# Fitting a nanobody to a strand edge on an I78 family protein

The site on this target, a peptidase inhibitor I78 family protein from Stenotrophomonas, posed a mixed chemical problem. A strand offered backbone groups for hydrogen bonding, while a neighbouring helix and loops set hydrophobic side chains among charged ones. A binder had to cover the greasy patches without stranding polar groups away from water.

Target sequence: MTACATPPPGNGNTPPLAAPAEAGDYNCEKADLSEYKGQQSSPELLEQARRKANARHVRVVKPGMAVTMDYRIDRLTVMLDESGRIDSISCG

Starting nanobody: QVQLQESGGGLVQAGGSLRLSCAASGNIDSILSTGWYRQAPGKEREFVASITFTDRINYADSVKGRFTISRDNAKNTVYLQMNSLKPEDTAVYYCAVSSEYSVDARVIYDYWGQGTQVTVSS

Co-folded model of the target and the binder:
């Protein structure tokens, strides 16, 4: 029960997208995202927020989910409350 | 806790078609993207296709125009329709799901299926 989180292995010579250069065009900016707090999460709202923040990735975290402790410059992290509303939203 | 079950693999003649299914159960509300990967003997696992809950789709160049990914939310199932199959498509095909989505296929996949064998004879 090992590598359950890393399916494309680093076996080759080039790990999938480990290099920061791929994040050059997407750099999650600290745009004003305060308007999203309290809103019901939806595909349309998340995509709007992603574009506003210039993020490549969106991670949605529900109560009780474990998250990685890493910081990703091109990722928007959206924390939901138990009703599915946005509790916090930030770059990382 | 998400369980994935792939099905639809098998033996097919070159030029033929197969449709793979990836059925999800458990905490499926956390799934924001689903991807298909494949691994041939002695090779690294490679990306095939992905679909996000926003209906953004990505394909590997080697399968564009031949493979189609789709989603049926009522059945919590993602499909991979594989047409014009070639011997080089022979591999174990895996589906995987993530609580992330991306403009490209670069997400960390949280859960993986056990795989289904696809064999394309010449």
């Amino acid at each position: 029960m090992t590598a359950c989180a890393t399916p494309p292995p680093g076996n080759g010579n080039t790990p999938p997208l480990a290099a920061p250069a791929e994040a050059g065009d997407y750099n999650c900016e600290k745009a004003d995202l305060s308007e999203y707090k309290g809103q019901q999460s939806s595909p349309e709202l998340l995509e709007q927020a992603r574009r506003k923040a210039n993020a490549r990735h969106v991670r949605v975290v529900k109560p009780g989910m474990a998250v990685t402790m890493d910081y990703r410059i091109d990722r928007l992290t959206v924390m939901l409350d138990e009703s599915g509303r946005i509790d916090s939203i930030s770059c990382g | 806790q998400v369980q994935l079950q792939e099905s639809g693999g098998g033996l097919v003649q070159a030029g033929g078609s197969l449709r793979l299914s990836c059925a999800a159960s458990g905490n499926i509300d956390s799934i924001l993207s689903t991807g298909w990967y494949r691994q041939a003997p002695g090779k690294e696992r490679e990306f095939v296709a992905s679909i996000t809950f926003t209906d953004r789709i990505n394909y590997a160049d080697s399968v564009k125009g031949r493979f189609t990914i789709s989603r049926d939310n009522a059945k919590n199932t993602v499909y991979l329709q594989m047409n014009s199959l070639k011997p080089e498509d022979t591999a174990v095909y895996y589906c995987a799901v993530s609580s992330e989505y991306s403009v490209d296929a670069r997400v960390i996949y949280d859960y993986w299926g056990q795989g289904t064998q696809v064999t394309v004879s010449s």

Every structure and outcome here was computed, by predicting the complex and assessing its interface, and none was measured. Numbering runs sequentially along each chain, with no antibody scheme. Residues belong to the binder unless marked as the target's.

In the starting model, CDR3 ran along the target strand: Ser99, Tyr101 and Val103 paired through their backbones with target Val60, Val58 and Arg56, respectively. In CDR2, Phe53 rested against the target helix. Each candidate was built from and compared with the reference, the best design so far.

## 1. V103T and I108D

This candidate was predicted to bind worse and was set aside. In CDR3, Thr103 kept valine's contacts with target Tyr26 and Arg56, while position 108 had no steady contact before or after. The pose moved, however, and Ser102 lost its hydrogen bond to target His57. That loss may have mattered, but could not be pinned on either swap.

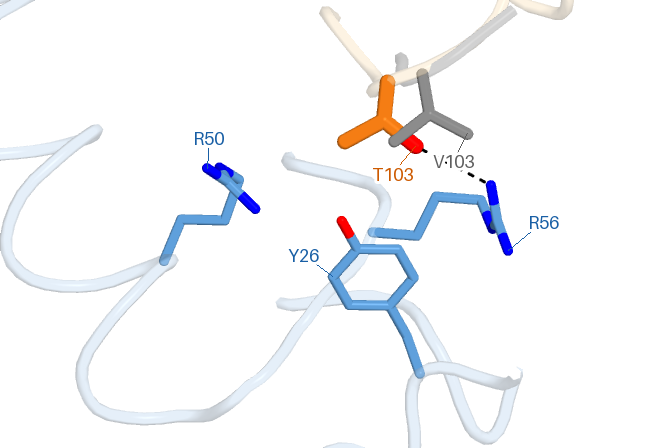
V103T near target Tyr26, Arg50 and Arg56, with the old binder laid onto the new pose (old side chain gray, new orange, target residues blue). Only one of the repeated predictions is pictured each time, with dashes for its possible hydrogen bonds; the text follows the consensus of the predictions, so the two can differ.

## 2. Y101S and D104Y

Together these CDR3 swaps were expected to hurt badly. Tyr101 had lain against target Arg50 and Val58 and hydrogen-bonded to target Leu46 and Glu47; Asp104 had formed a salt bridge with target Arg56. Serine lacks the ring's reach and tyrosine the acid's charge, which may explain why the binder could no longer be placed reliably.

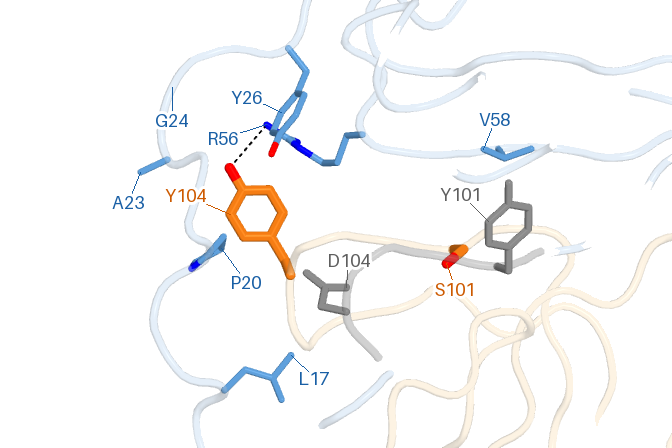
Y101S and D104Y with target Tyr26, Arg56 and Val58.

## 3. S99E and R106Y

Predicted binding was worse with this pair. Glu99 met target Met65 but gave up serine's backbone bond to target Val60. Tyr106 touched target Pro16, replacing arginine's contacts with target Leu17 and His57. Removing a positive charge near target Arg56 apparently did not make up for the lost strand pairing and shifted pose.

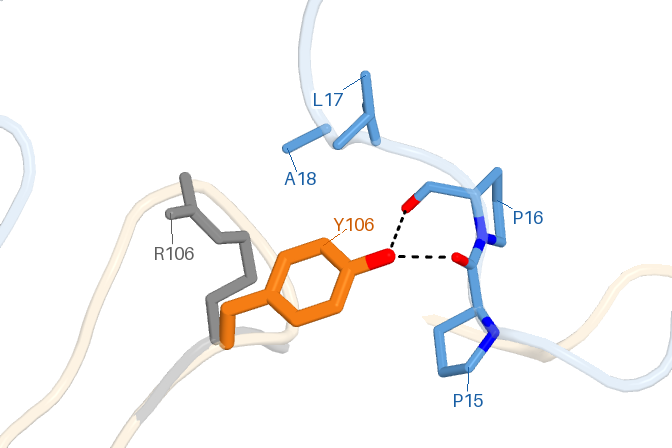
R106Y beside target Pro15, Pro16, Leu17 and Ala18, with the old binder laid onto the new pose.

## 4. F53Y, Y101F and D104G

The candidate was predicted to bind far worse, and no dependable complex emerged. Phe101 kept the ring but lacked the hydroxyl suited to bonding at target Glu47. Gly104 removed the salt bridge, and Tyr53 added polarity where phenylalanine had met target Pro43 and Leu46. Any of these could have contributed.

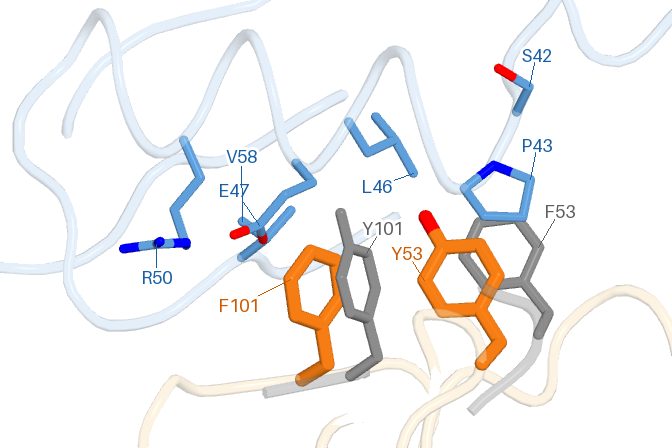
Y101F and F53Y with target Pro43, Leu46, Glu47, Arg50 and Val58.

## 5. F53P and Y101K

A large loss of binding was predicted here, with the binder's placement uncertain. Both aromatic contacts with the target helix were removed. Proline restricts the CDR2 backbone, and lysine would bring a positive charge where tyrosine had lain against target Arg50. Asp104 was retained, so it could not rescue this combination.

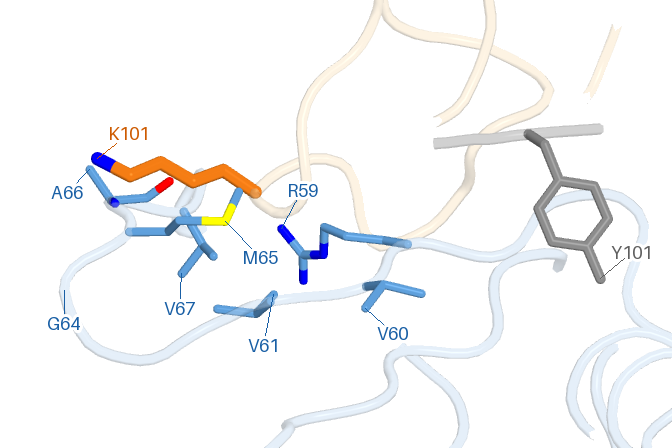
Y101K, laid onto the earlier pose, with target Arg59, Val60, Val61 and Met65.

## 6. I28T and I108E

These swaps were expected to make little difference, and the reference stayed. Neither position 28 in CDR1 nor position 108 held a steady target contact before or after, though the pose moved. An acid at 108 was therefore tolerable in this pairing.

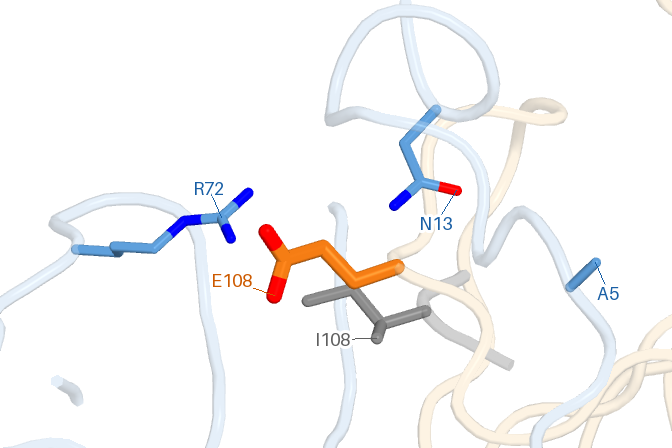
I108E with target Ala5, Asn13 and Arg72.

## 7. S102I, V103R and I108M

This trio was predicted to bind much worse and left the docking unresolved. Ser102 had hydrogen-bonded to target His57 and the backbone of target Arg56, and isoleucine has no hydroxyl to offer. Arg103 replaced a compact group against target Tyr26 and Arg56 with a long cation, plausibly adding repulsion. Position 108 had no steady contact to lose.

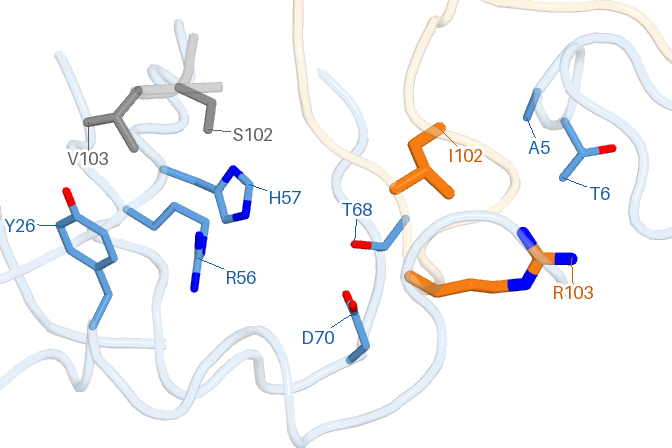
V103R and S102I, laid onto the earlier pose, with target Tyr26, Arg56 and His57.

## 8. F53I, R56L and R106K

Predicted binding was about level, so none of these was kept. Ile53 held target Pro43 but lost target Leu46. Leu56 in CDR2 removed a positive charge near target Arg50, and Lys106 only grazed target Ala19 and His57. In the shifted pose, Val103 also stopped packing against target Arg56. Less repulsion may have offset less contact.

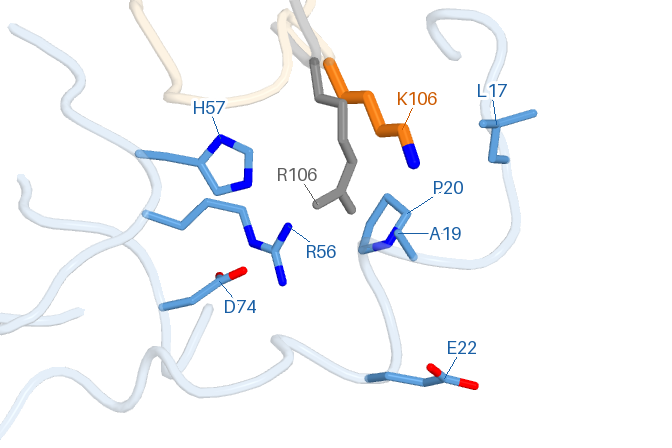
R106K with target Leu17, Ala19, Arg56 and His57.

## 9. S99T, D104M and Y109I

The three CDR3 swaps were expected to hurt severely, and no trustworthy arrangement was found. Met104 could not replace the salt bridge to target Arg56, while Thr99 put a branch beside the backbone that had paired with target Val60. Tyr109 had made no steady target contact, though it might have supported the loop.

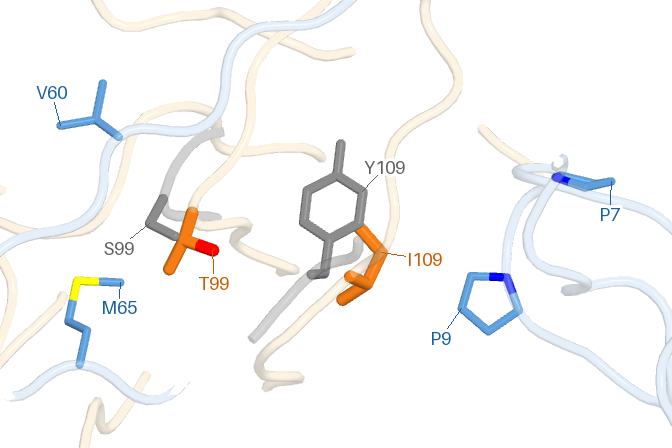
S99T and Y109I with target Pro7, Pro9, Val60 and Met65.

## 10. Y101R and D104L

This candidate was predicted to bind far worse. It exchanged the ring beside target Arg50 for a cation and removed the acid facing target Arg56. Both changes seemed ill suited to an arginine-rich surface, but the model was too uncertain to show new contacts.

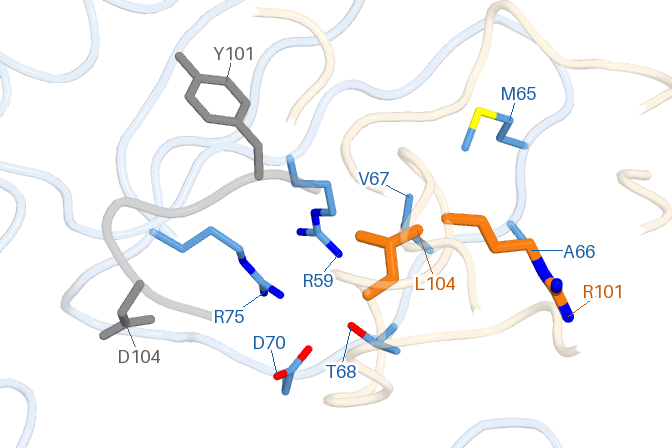
Y101R and D104L, laid onto the earlier pose, with target Arg59, Met65, Val67 and Arg75.

## 11. N58Y and A105G

No real change in binding was predicted, and the reference stood. Neither original residue had a steady contact; Tyr58 in CDR2 now reached target Ala19, and Gly105 brushed target Pro16. As the pose shifted, Asp29 gained a salt bridge to target Lys62, and Glu100 gained a hydrogen bond to target His57 while Ser102 lost its own. The exchanges seemed to cancel.

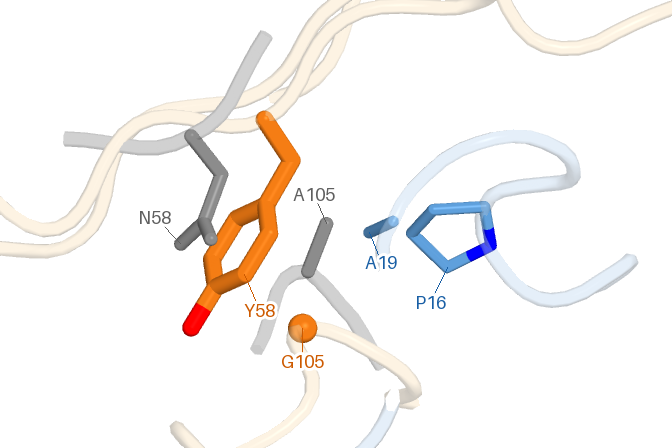
N58Y and A105G with target Pro16 and Ala19.

## 12. S102Q and V103Y

Much worse binding was predicted for this pair, which found no convincing position on the target. Both swaps enlarged small residues that had fitted against target Tyr26, Arg56 and His57. Glutamine can still hydrogen-bond, so limited room was a plausible explanation.

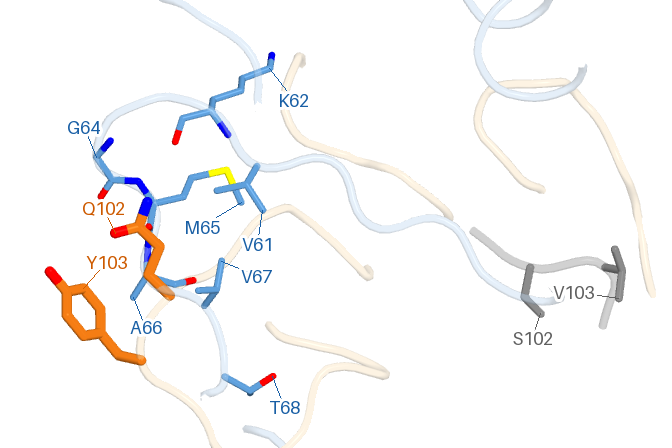
V103Y and S102Q, laid onto the earlier pose, with target Val61, Lys62, Met65 and Val67.

## 13. S30T and N58Y

This candidate was predicted to bind better and became the reference. In CDR1, Ser30 had only skimmed target Lys62, whereas threonine, with its extra methyl, settled against target Lys62 and Met65. Tyr58 reached target Ala18, and the shifted pose brought Phe53 to target Ser42.

The Asp29 and Glu100 bonds seen in candidate 11 returned, this time without costing Ser102 its bond. That comparison pointed toward Thr30, although the absence of A105G could also have mattered.

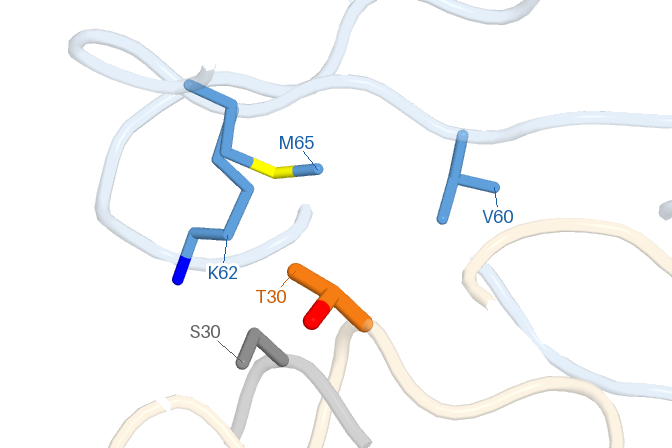
S30T with target Val60, Lys62 and Met65.

## 14. T30L and S99I

These hydrophobic swaps were expected to hurt greatly. Leu30 kept target Met65 but lost target Lys62. Ile99 forfeited the backbone bond to target Val60 and made only glancing contacts. With the pose displaced, Phe53 left target Ser42 and Tyr101 came off target Arg50. Added bulk apparently disturbed the fit along the strand.

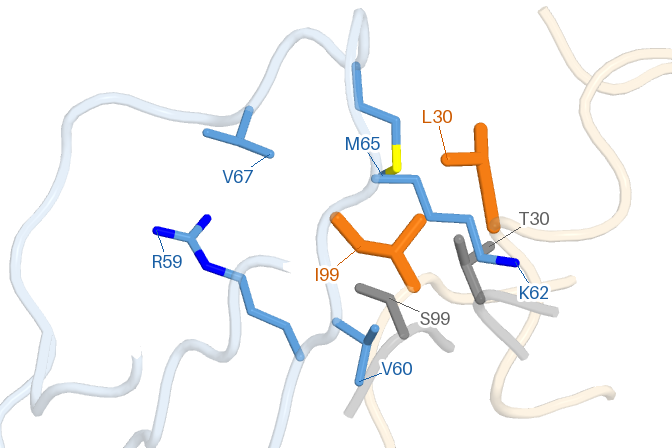
S99I and T30L with target Arg59, Val60, Lys62 and Met65.

## 15. T54R and V103E

The candidate was predicted to bind far worse, despite new salt bridges. In CDR2, Arg54 traded threonine's contact with target Pro43 for a bridge to target Glu47, but sat near target Arg50 and Arg51, and binder Arg56 lost its own bridge to that glutamate. Glu103 paired with target Arg50 while losing valine's contact with target Tyr26 and its backbone bond to target Arg56. The new ion pairs seemed poor compensation.

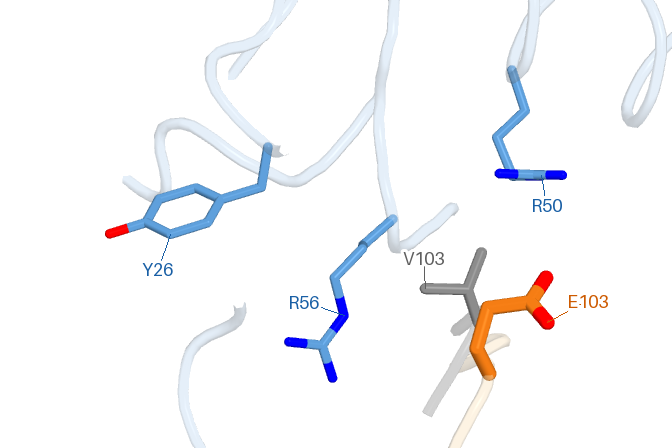
V103E with target Tyr26, Arg50 and Arg56.

## 16. S99N and I108T

This pair was expected to help and was carried into the reference. Asn99 preserved serine's backbone pairing with target Val60, added a side-chain hydrogen bond to that residue's backbone, and touched target Met65. Thr108 gave up the contact isoleucine had acquired with target Asn13, while the shifted pose brought Ala105 to target Pro15 and Trp112 to target Pro7. The amide offered the likeliest explanation, though it was not tested alone.

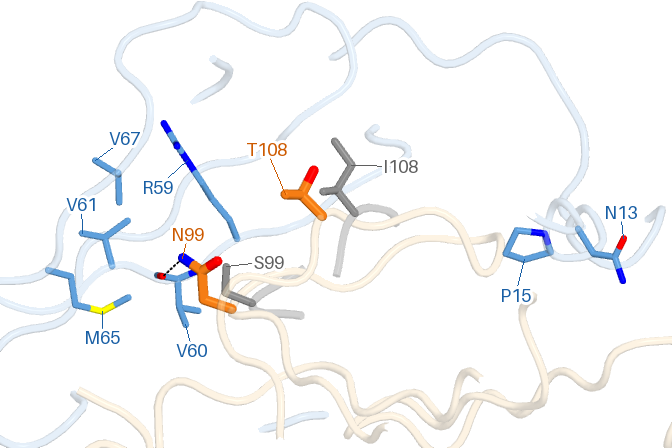
S99N and I108T with target Asn13, Val60 and Met65.

## 17. F53W, Y101R and S102P

Binding was predicted to be far worse, with no credible docking. Arg101 removed the ring between helix and strand, Pro102 removed the hydroxyl at target His57 and constrained the loop, and Trp53 added bulk near target Pro43. Their separate effects could not be read.

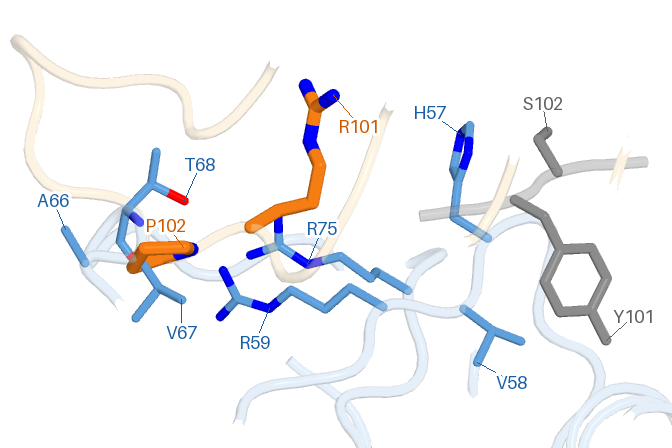
Y101R and S102P, laid onto the earlier pose, with target His57, Val58 and Arg59.

## 18. N99F and E100T

These swaps were expected to hurt and were dropped. Phe99 kept the backbone pairing and the contact with target Met65, but lacked the amide's extra bond to target Val60. Thr100 lost glutamate's hydrogen bond to target His57 and its reach to target Arg59, and Ala105 left target Pro15. The missing polar bonds plausibly explained the decline.

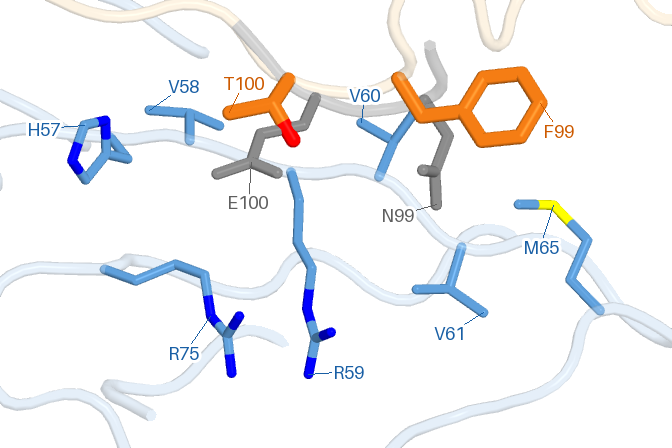
N99F and E100T with target His57, Arg59, Val60 and Met65.

## 19. F53I, Y59S and R106T

This candidate was predicted to bind better and replaced the reference. Ile53 kept target Pro43 but lost target Ser42 and Leu46. Position 59 in CDR2 had no steady contact either way, and Thr106 exchanged arginine's contact with target Thr14 for a faint one with target His57. The contacts did not explain the gain, though shedding positive charge may have helped.

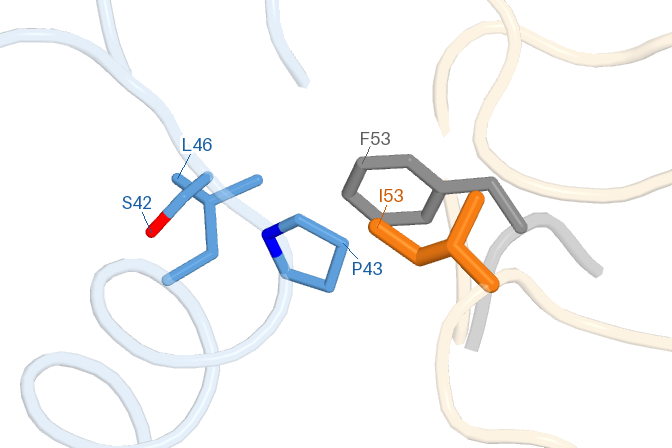
F53I with target Ser42, Pro43 and Leu46.

## The best design and what the target favored

Candidate 19 was the best overall, carrying S30T, F53I, N58Y, Y59S, S99N, R106T and I108T. It was predicted to bind far better than the start, with a confidently modelled interface.

Final nanobody: QVQLQESGGGLVQAGGSLRLSCAASGNIDTILSTGWYRQAPGKEREFVASITITDRIYSADSVKGRFTISRDNAKNTVYLQMNSLKPEDTAVYYCAVSNEYSVDATVTYDYWGQGTQVTVSS

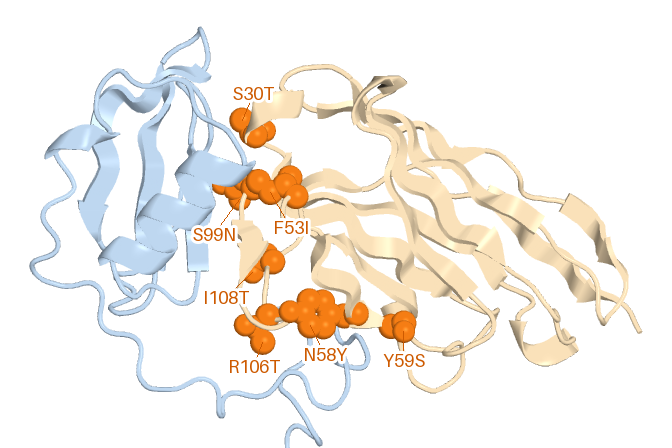
The final complex, target pale blue and binder pale orange, with side chains that differ from the start shown as orange spheres.

The predictions favored a CDR3 that kept its backbone paired with target Arg56, Val58 and Val60. Position 99 did best with a small polar side chain, notably asparagine. Glu100 and the compact Ser102 supplied hydrogen bonds to target His57. Tyr101 joined helix to strand with its ring and hydroxyl, Val103 provided a small hydrophobe against target Tyr26, and Asp104 answered the charge of target Arg56. Every candidate that altered 101, 102 or 104 was predicted to bind far worse, though always with other swaps present.

Around this core, the models favored an acid at 29 for target Lys62, threonine at 30 against target Lys62 and Met65, and hydrophobic cover from Leu32 over target Leu46 and Val60. Position 53 accepted either isoleucine or phenylalanine at target Pro43, and positions 106 and 108 allowed more freedom. The predictions argued against bulk at 99, 102 and 103, new cations beside the target's arginines, and salt bridges gained at the cost of backbone pairing.